Researcher: The target is a bacterial phosphoglycerate mutase family protein: MDEVMHLSRSMGEEAHRVIESVGIVKAWEDIGATVNIVGSLKTGLMANKRDIDMHVYTDPFDLLQSFSAVSRIAQNKEIKRITYTNLLDADDGCVEWHAMYDNGHGASWQIDMINILKDSPFAGYFEEVAERISNALTAETRRAILEIKYSIPAEQGVRGIEVYKAVIQDGVRDLGSFNAWRRNNPREEIVMWMPGE

The starting nanobody is: QVQLVESGGGMVQPGGSLRLSCAASGFTVGNYDMSWVRRAPGKGPEWVSDIDSYDGSTYYADSVKGRFTISRDNAKNTLYLQMNSLKPEDTALYYCVKIYHLAPDGFYSWGQGTQVTVSS

Predicted structure:
């Protein structure tokens, strides 16, 4: 196993320790919620960013209970900031909880807990994206994705889904090929993409 | 569904100004983080500017800071990019972008783009 694969796995393990130490899943499950990890933590494609992404479902949705779960999370001393955004009347159909975790060792984590309505057009969508990506990955494509993600300067604004499509669907394997690929691929296609398998 | 229609592009001399508009439908502009992104000939996409849905804070790429201003008009459901002191390097196809906060790996809706050409 090469260095990028080891670094990515170590980051995912740290993410899971953060989730456990804060008691995030228990706080949400105590109000009857389902908590789904999504994004690069779910697919095992974490690189440099310390982001934990979770979609949370309650049936029925109850805003007071959402606040109740987050109030328990807020009791943890490592949680330094929480922000709340109400998008229940937007096409997202959710409330967003963004927490900053800092344990005093120089690294901080962003924890996104999106309490999303079951009738949102996005309910289940990012879970399916993660599942299809996970099912399409091989050791070769995972390595290529991670090498590209570690090589890209942050200021280029490259998103993970672009890299995943380039590697999984279009056979890109290194940064040079990825840069050529970007010149030929409109963002509209990337936004709607998930693996067909 | 979500539509973003950019307009206001065109040809302009160096030092000139243009105002880009993005007419949105299917959602309320003020409820979302919105961006302008540009694609110059032979280059990949470049982030230009963001406006934050929460407090209306604005952010700019270093290459445009002080020259470009992002704004929105919620009554018209429209996003704007005021571009002053234009340079040949600003020549690009400019896209209006709706950012979905719930998207972990970057999920966005894009318009078709409007062309800005800066030449003498």
């Amino acid at each position: 196993m090469d260095e990028v694969m080891h670094l990515s796995r170590s980051m995912g393990e740290e993410a899971h320790r953060v989730i456990e130490s804060v008691g995030i899943v228990k706080a949400w499950e105590d109000i009857g919620a389902t908590v789904n990890i999504v994004g690069s933590l779910k697919t095992g494609l974490m690189a440099n960013k310390r982001d934990i992404d979770m979609h949370v479902y309650t049936d029925p949705f109850d805003l007071l209970q959402s606040f109740s779960a987050v109030s328990r999370i807020a009791q943890n001393k490592e949680i330094k900031r929480i922000t709340y955004t109400n998008l229940l009347d937007a096409d997202d159909g959710c409330v967003e909880w963004h927490a900053m975790y800092d344990n005093g060792h120089g690294a901080s984590w962003q924890i996104d807990m999106i309490n999303i309505l079951k009738d949102s057009p996005f309910a289940g969508y990012f879970e399916e994206v993660a599942e299809r990506i996970s099912n399409a990955l091989t050791a070769e494509t995972r390595r290529a994705i991670l090498e590209i993600k570690y090589s890209i300067p942050a200021e280029q604004g490259v998103r993970g889904i672009e890299v995943y499509k380039a590697v999984i669907q279009d056979g890109v394997r290194d940064l040079g090929s990825f840069n050529a690929w970007r010149r030929n691929n409109p963002r509209e296609e990337i936004v709607m993409w998930m693996p067909g398998e | 569904q979500v539509q973003l229609v950019e307009s206001g592009g065109g040809m302009v001399q160096p030092g000139g100004s243009l105002r880009l508009s993005c007419a949105a439908s299917g959602f309320t502009v003020g409820n979302y983080d919105m961006s302008w992104v540009r694609r110059a000939p032979g280059k990949g996409p470049e982030w230009v500017s963001d406006i934050d849905s929460y407090d209306g804070s604005t952010y700019y790429a270093d290459s445009v800071k002080g020259r470009f201003t992002i704004s929105r008009d919620n009554a018209k459901n429209t996003l704007y990019l005021q571009m002053n002191s234009l340079k040949p390097e600003d020549t690009a196809l400019y896209y209006c972008v709706k950012i979905y906060h719930l998207a972990p790996d970057g999920f966005y809706s894009w318009g078709q783009g409007t062309q800005v050409t800066v030449s003498s």

Modeller: All structures and outcomes here are computed predictions, with no binding measurements behind them.

Researcher: The first step makes P104->A and D105->M in the binder's CDR3. What happens?

Modeller: Predicted affinity is far lower, so the starting design remains the template. Its P104 rests against target V38, G39, D53 and F126, while its D105 hydrogen-bonds to target Y164 and, backbone to backbone, to I161. The variant has no reliable pose, and the two changes cannot be judged separately.

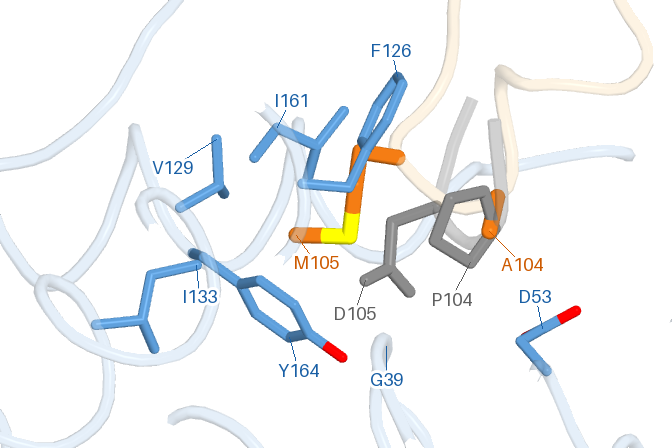
P104->A and D105->M, with old side chains gray, new ones orange and target residues, including F126 and Y164, blue. Throughout, dashed lines are the polar contacts of just the one model drawn; the text goes by what most predictions agree on, which may be fewer bonds.

Researcher: What about Y100->R and Y108->Q, also in CDR3?

Modeller: Predicted binding is essentially unchanged, and the template stays. Arginine replaces a hydrogen bond to target D91 with salt bridges to D91 and D92, still touching F122. Glutamine lies against target R159, as the tyrosine does. The new charge pairing brings no evident net gain.

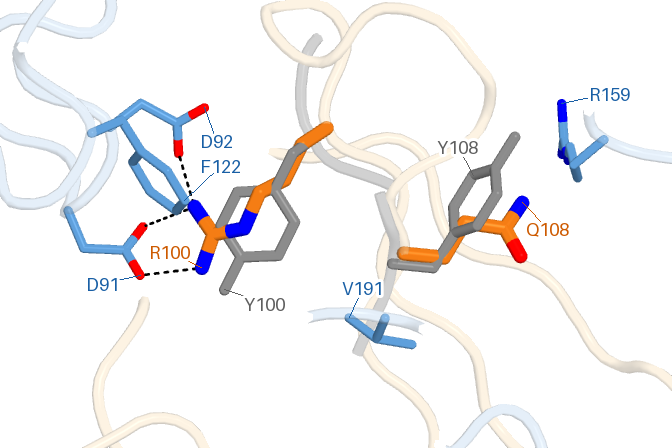
Y100->R and Y108->Q with target D91, D92, F122 and R159.

Researcher: And Y100->N with H101->F?

Modeller: That pair comes out behind in the prediction and is dropped. In the template, Y100 meets target D91 and F122, while H101 only grazes target E96. Asparagine may be too short to substitute, or phenylalanine may suit an acidic neighbour poorly, but there is no dependable pose to check.

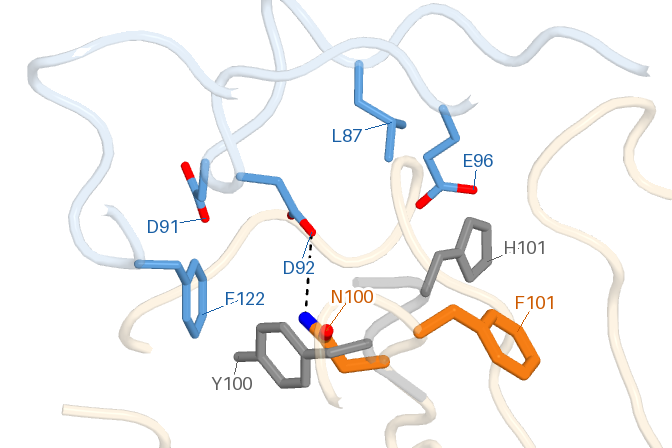
Y100->N and H101->F near target D91, E96 and F122.

Researcher: How do K98->N and P104->L fare in the same loop?

Modeller: They are predicted to weaken binding greatly, so neither is kept. Asparagine lacks the charge for binder K98's salt bridge to target D91, and leucine replaces the compact, rigid proline beside target V38 and F126. Either could matter, as the variant cannot be placed with confidence.

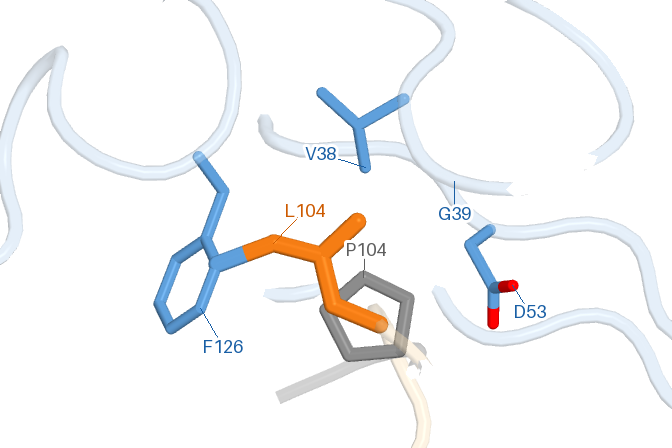
P104->L beside target V38, G39, D53 and F126.

Researcher: What does D105->Y do alone?

Modeller: Predicted binding is sharply reduced, and the template keeps its aspartate. No trustworthy pose emerges. A bulky ring may not fit where the binder's backbone pairs with target I161, and it may forfeit the hydrogen bond to target Y164.

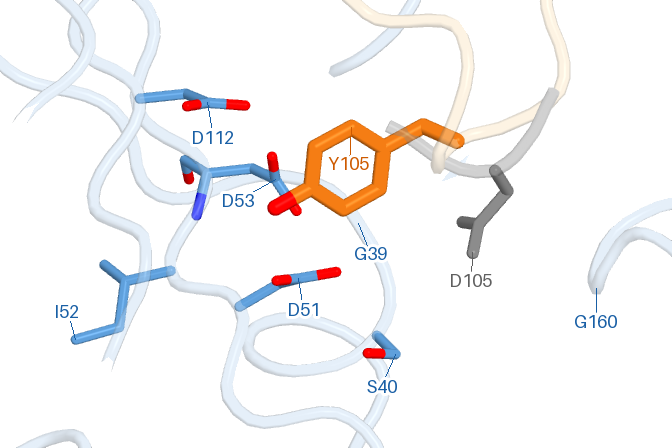
D105->Y laid onto the template's pose, with target G39, S40, D53 and G160.

Researcher: And A103->W, a little earlier in the loop?

Modeller: This variant is expected to be a much weaker binder and is set aside. The binder's alanine sits against target F126. Tryptophan plausibly needs more room than that spot offers, though its placement is too uncertain to show a clash.

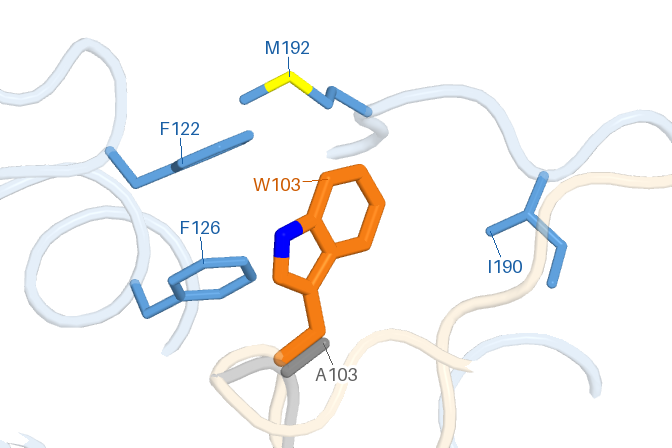
A103->W with target F122, F126, I190 and M192.

Researcher: What follows from D105->L with G106->R?

Modeller: Predicted affinity is again far lower, leaving the template as it is. Leucine cannot make aspartate's side-chain hydrogen bonds. Binder G106 just brushes target R159 and I161, so arginine could bring both crowding and charge repulsion. With no settled pose, that remains an inference.

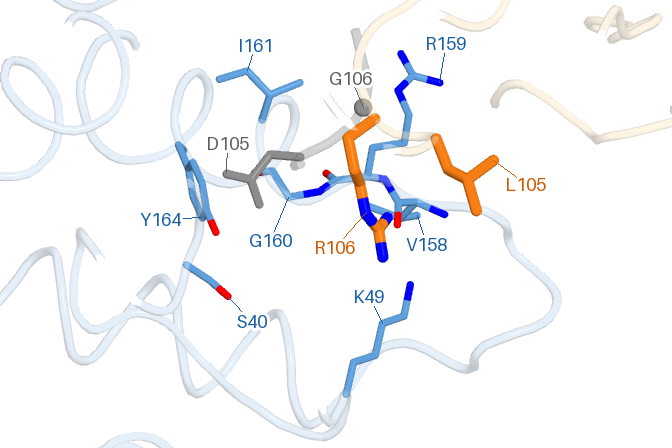
D105->L and G106->R overlaid on the template's pose, near target R159, I161 and Y164.

Researcher: How about H101->R with D105->H?

Modeller: The pair falls far behind in the prediction and is discarded, with no credible pose. Arginine might complement target E96, but histidine removes the aspartate beside target I161 and Y164. The earlier steps make binder position 105 the likelier cause, without clearing the arginine.

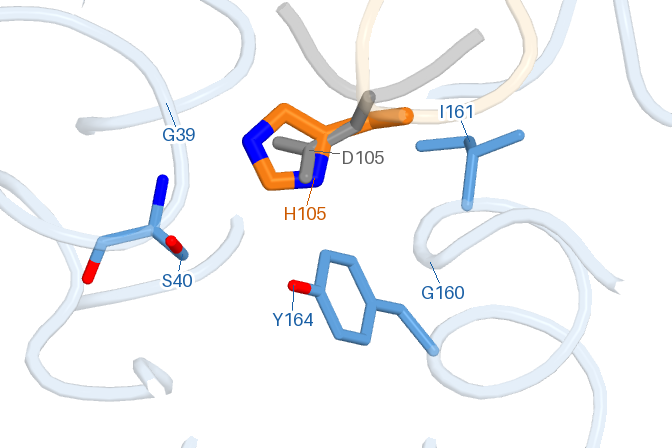
D105->H placed on the template's pose, with target G160, I161 and Y164.

Researcher: What about G30->S in CDR1 with H101->K in CDR3?

Modeller: Predicted binding is improved, and this becomes the template. Where histidine hardly reaches target E96, lysine lies against it and forms a salt bridge. Binder N31 also gains contact with target T85 and L87, and binder W47 with target E155. Neither residue at binder position 30 touches the target steadily, so the lysine is the plausible contributor, though it is not tested alone.

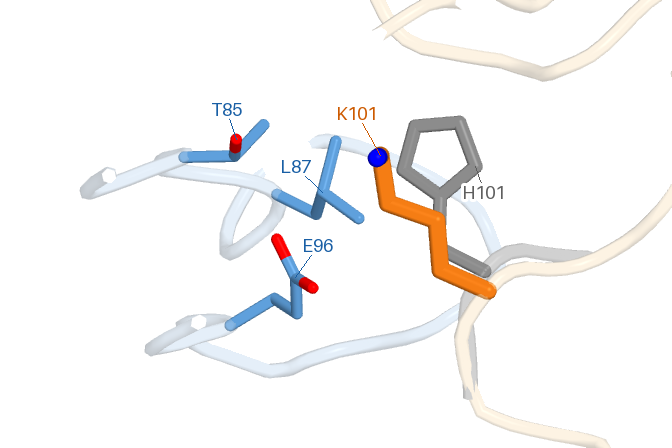
H101->K with target T85, L87 and E96.

Researcher: What does Y108->D do on that template?

Modeller: It is predicted to strengthen binding and is carried forward. The tyrosine here touches target R159 and V191 and hydrogen-bonds to E162. Aspartate instead forms salt bridges with target R159 and R187. A negative charge between these arginines seems worth more than the ring, which fits the lack of gain from the earlier pair containing neutral glutamine.

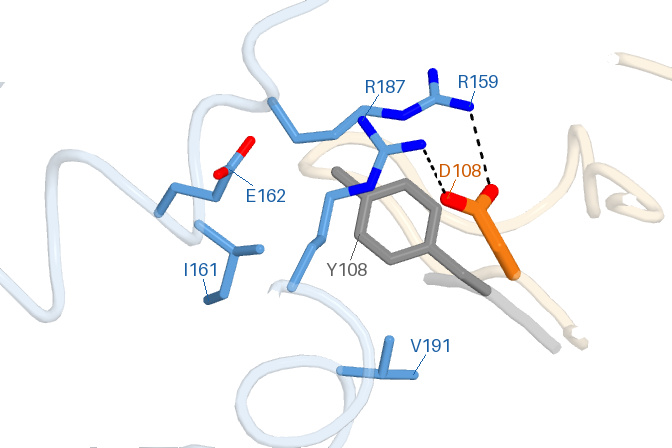
Y108->D among target R159, E162, R187 and V191.

Researcher: And L102->I with F107->M, both in CDR3?

Modeller: Together they come out ahead in the prediction and join the template. Isoleucine keeps the backbone hydrogen bond to target H55 and the packing with I114, F122 and F126, while trading D92 for I116. Methionine keeps target F122 and M192 and trades V191 for F126. Binder K98 and Y100 lose their bonds to target D91. A better hydrophobic fit may outweigh that loss, but neither change can take sole credit.

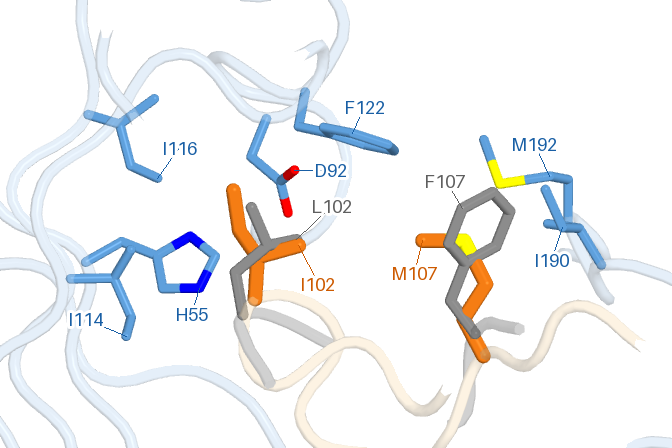
L102->I and F107->M with target H55, I114, I116, F122 and M192.

Researcher: What happens with Y54->E in CDR2 and P104->N in CDR3?

Modeller: Predicted affinity is much lower, so both are left out. Binder Y54 leans on target T83 and H98. Glutamate hydrogen-bonds to T83 but puts its charge near the target's acidic E96. Asparagine gives up proline's packing and only skims target D53 and D112. Repulsion and lost packing could both contribute.

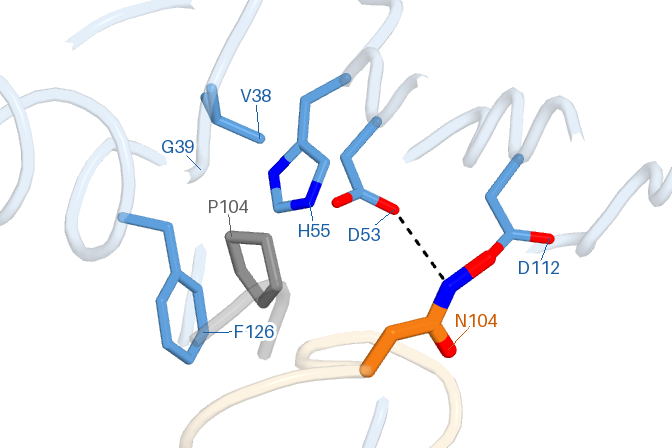
P104->N with target V38, G39, D53, D112 and F126.

Researcher: And Y54->T by itself?

Modeller: It finishes about level in the prediction, so the tyrosine stays. Threonine retains contact with target T83 but not H98, and binder D62 loses its hold on target E155. The ring appears dispensable.

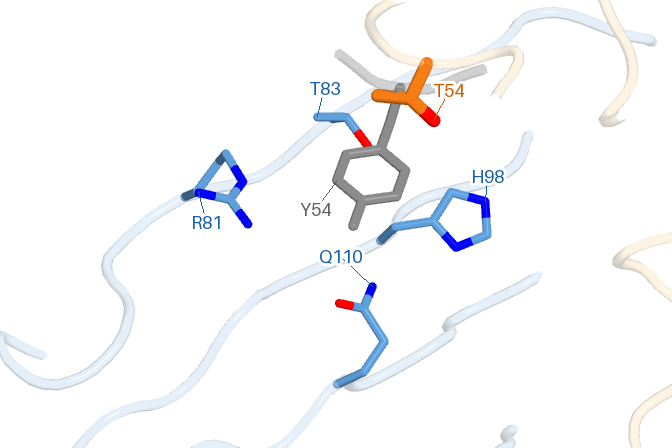
Y54->T near target R81, T83 and H98.

Researcher: How do Y32->F in CDR1 and G106->P in CDR3 fare?

Modeller: Predicted binding is greatly reduced, and the template stands. Without the hydroxyl, phenylalanine still touches target D92 but cannot hydrogen-bond to it, and contact with target L87 goes too. Proline gains a backbone hydrogen bond to target R159, yet may strain a loop that relies on glycine's flexibility. This step cannot separate those costs.

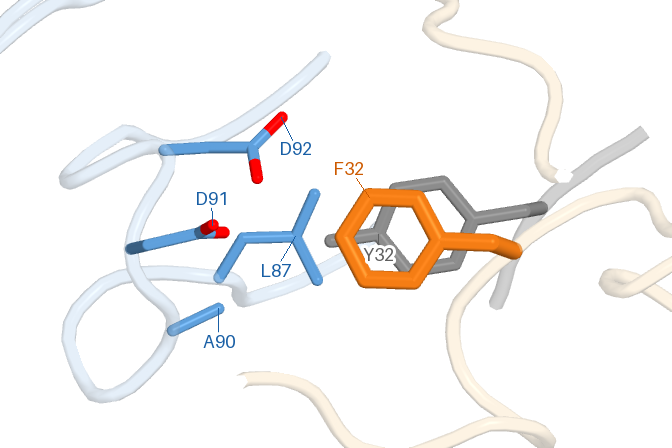
Y32->F beside target L87, A90, D91 and D92.

Researcher: What about M107->L in CDR3?

Modeller: Predicted affinity is about the same, and methionine is retained. Leucine still meets target F122 and M192 but not F126, while binder Y100 picks up contact with target D92 and F122. Either aliphatic side chain seems to suit this patch.

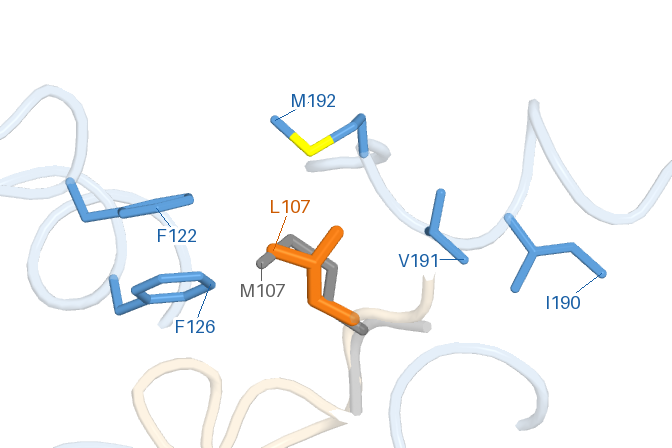
M107->L with target F122, F126 and M192.

Researcher: Which design is best overall?

Modeller: The template carrying G30->S, H101->K, L102->I, F107->M and Y108->D is expected to be a far stronger binder than the start, and its interface is confidently modelled. Its sequence is: QVQLVESGGGMVQPGGSLRLSCAASGFTVSNYDMSWVRRAPGKGPEWVSDIDSYDGSTYYADSVKGRFTISRDNAKNTLYLQMNSLKPEDTALYYCVKIYKIAPDGMDSWGQGTQVTVSS

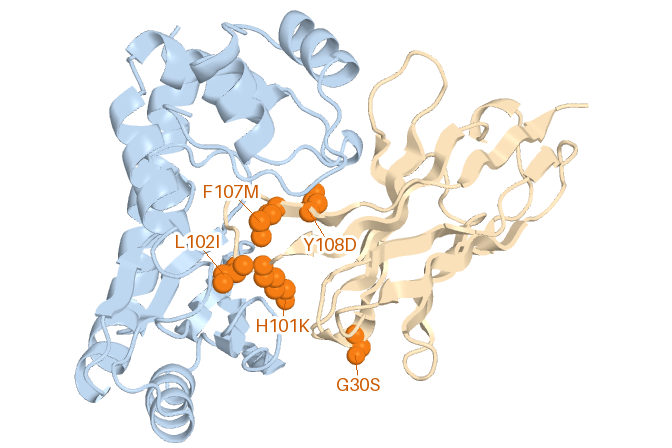
The final complex, with the target pale blue, the binder pale orange and side chains that differ from the start as orange spheres.

Researcher: So what does this target want from a binder?

Modeller: The predictions favor a CDR3 that fits closely against a hydrophobic patch. That means isoleucine at binder 102 against target I114, I116, F122 and F126, and methionine or leucine at binder 107 against target F122 and M192. Between them, they favor keeping small A103, rigid P104, flexible G106 and D105, whose backbone pairs with target G160 and I161 in the final design.

Around that core, they favor an acid at binder 108 facing target R159 and R187. Lysine at binder 101 near target E96 is a more tentative preference, since that salt bridge is not among the final design's main contacts. Binder Y32 is probably worth keeping for its hydrogen bond to target D92, while binder 54 accepts tyrosine or threonine.

The main thing to avoid is disturbing binder 103 to 106. Every variant altered there is predicted to bind far more weakly, although only the bulky aromatics at 103 and 105 are shown to do so on their own.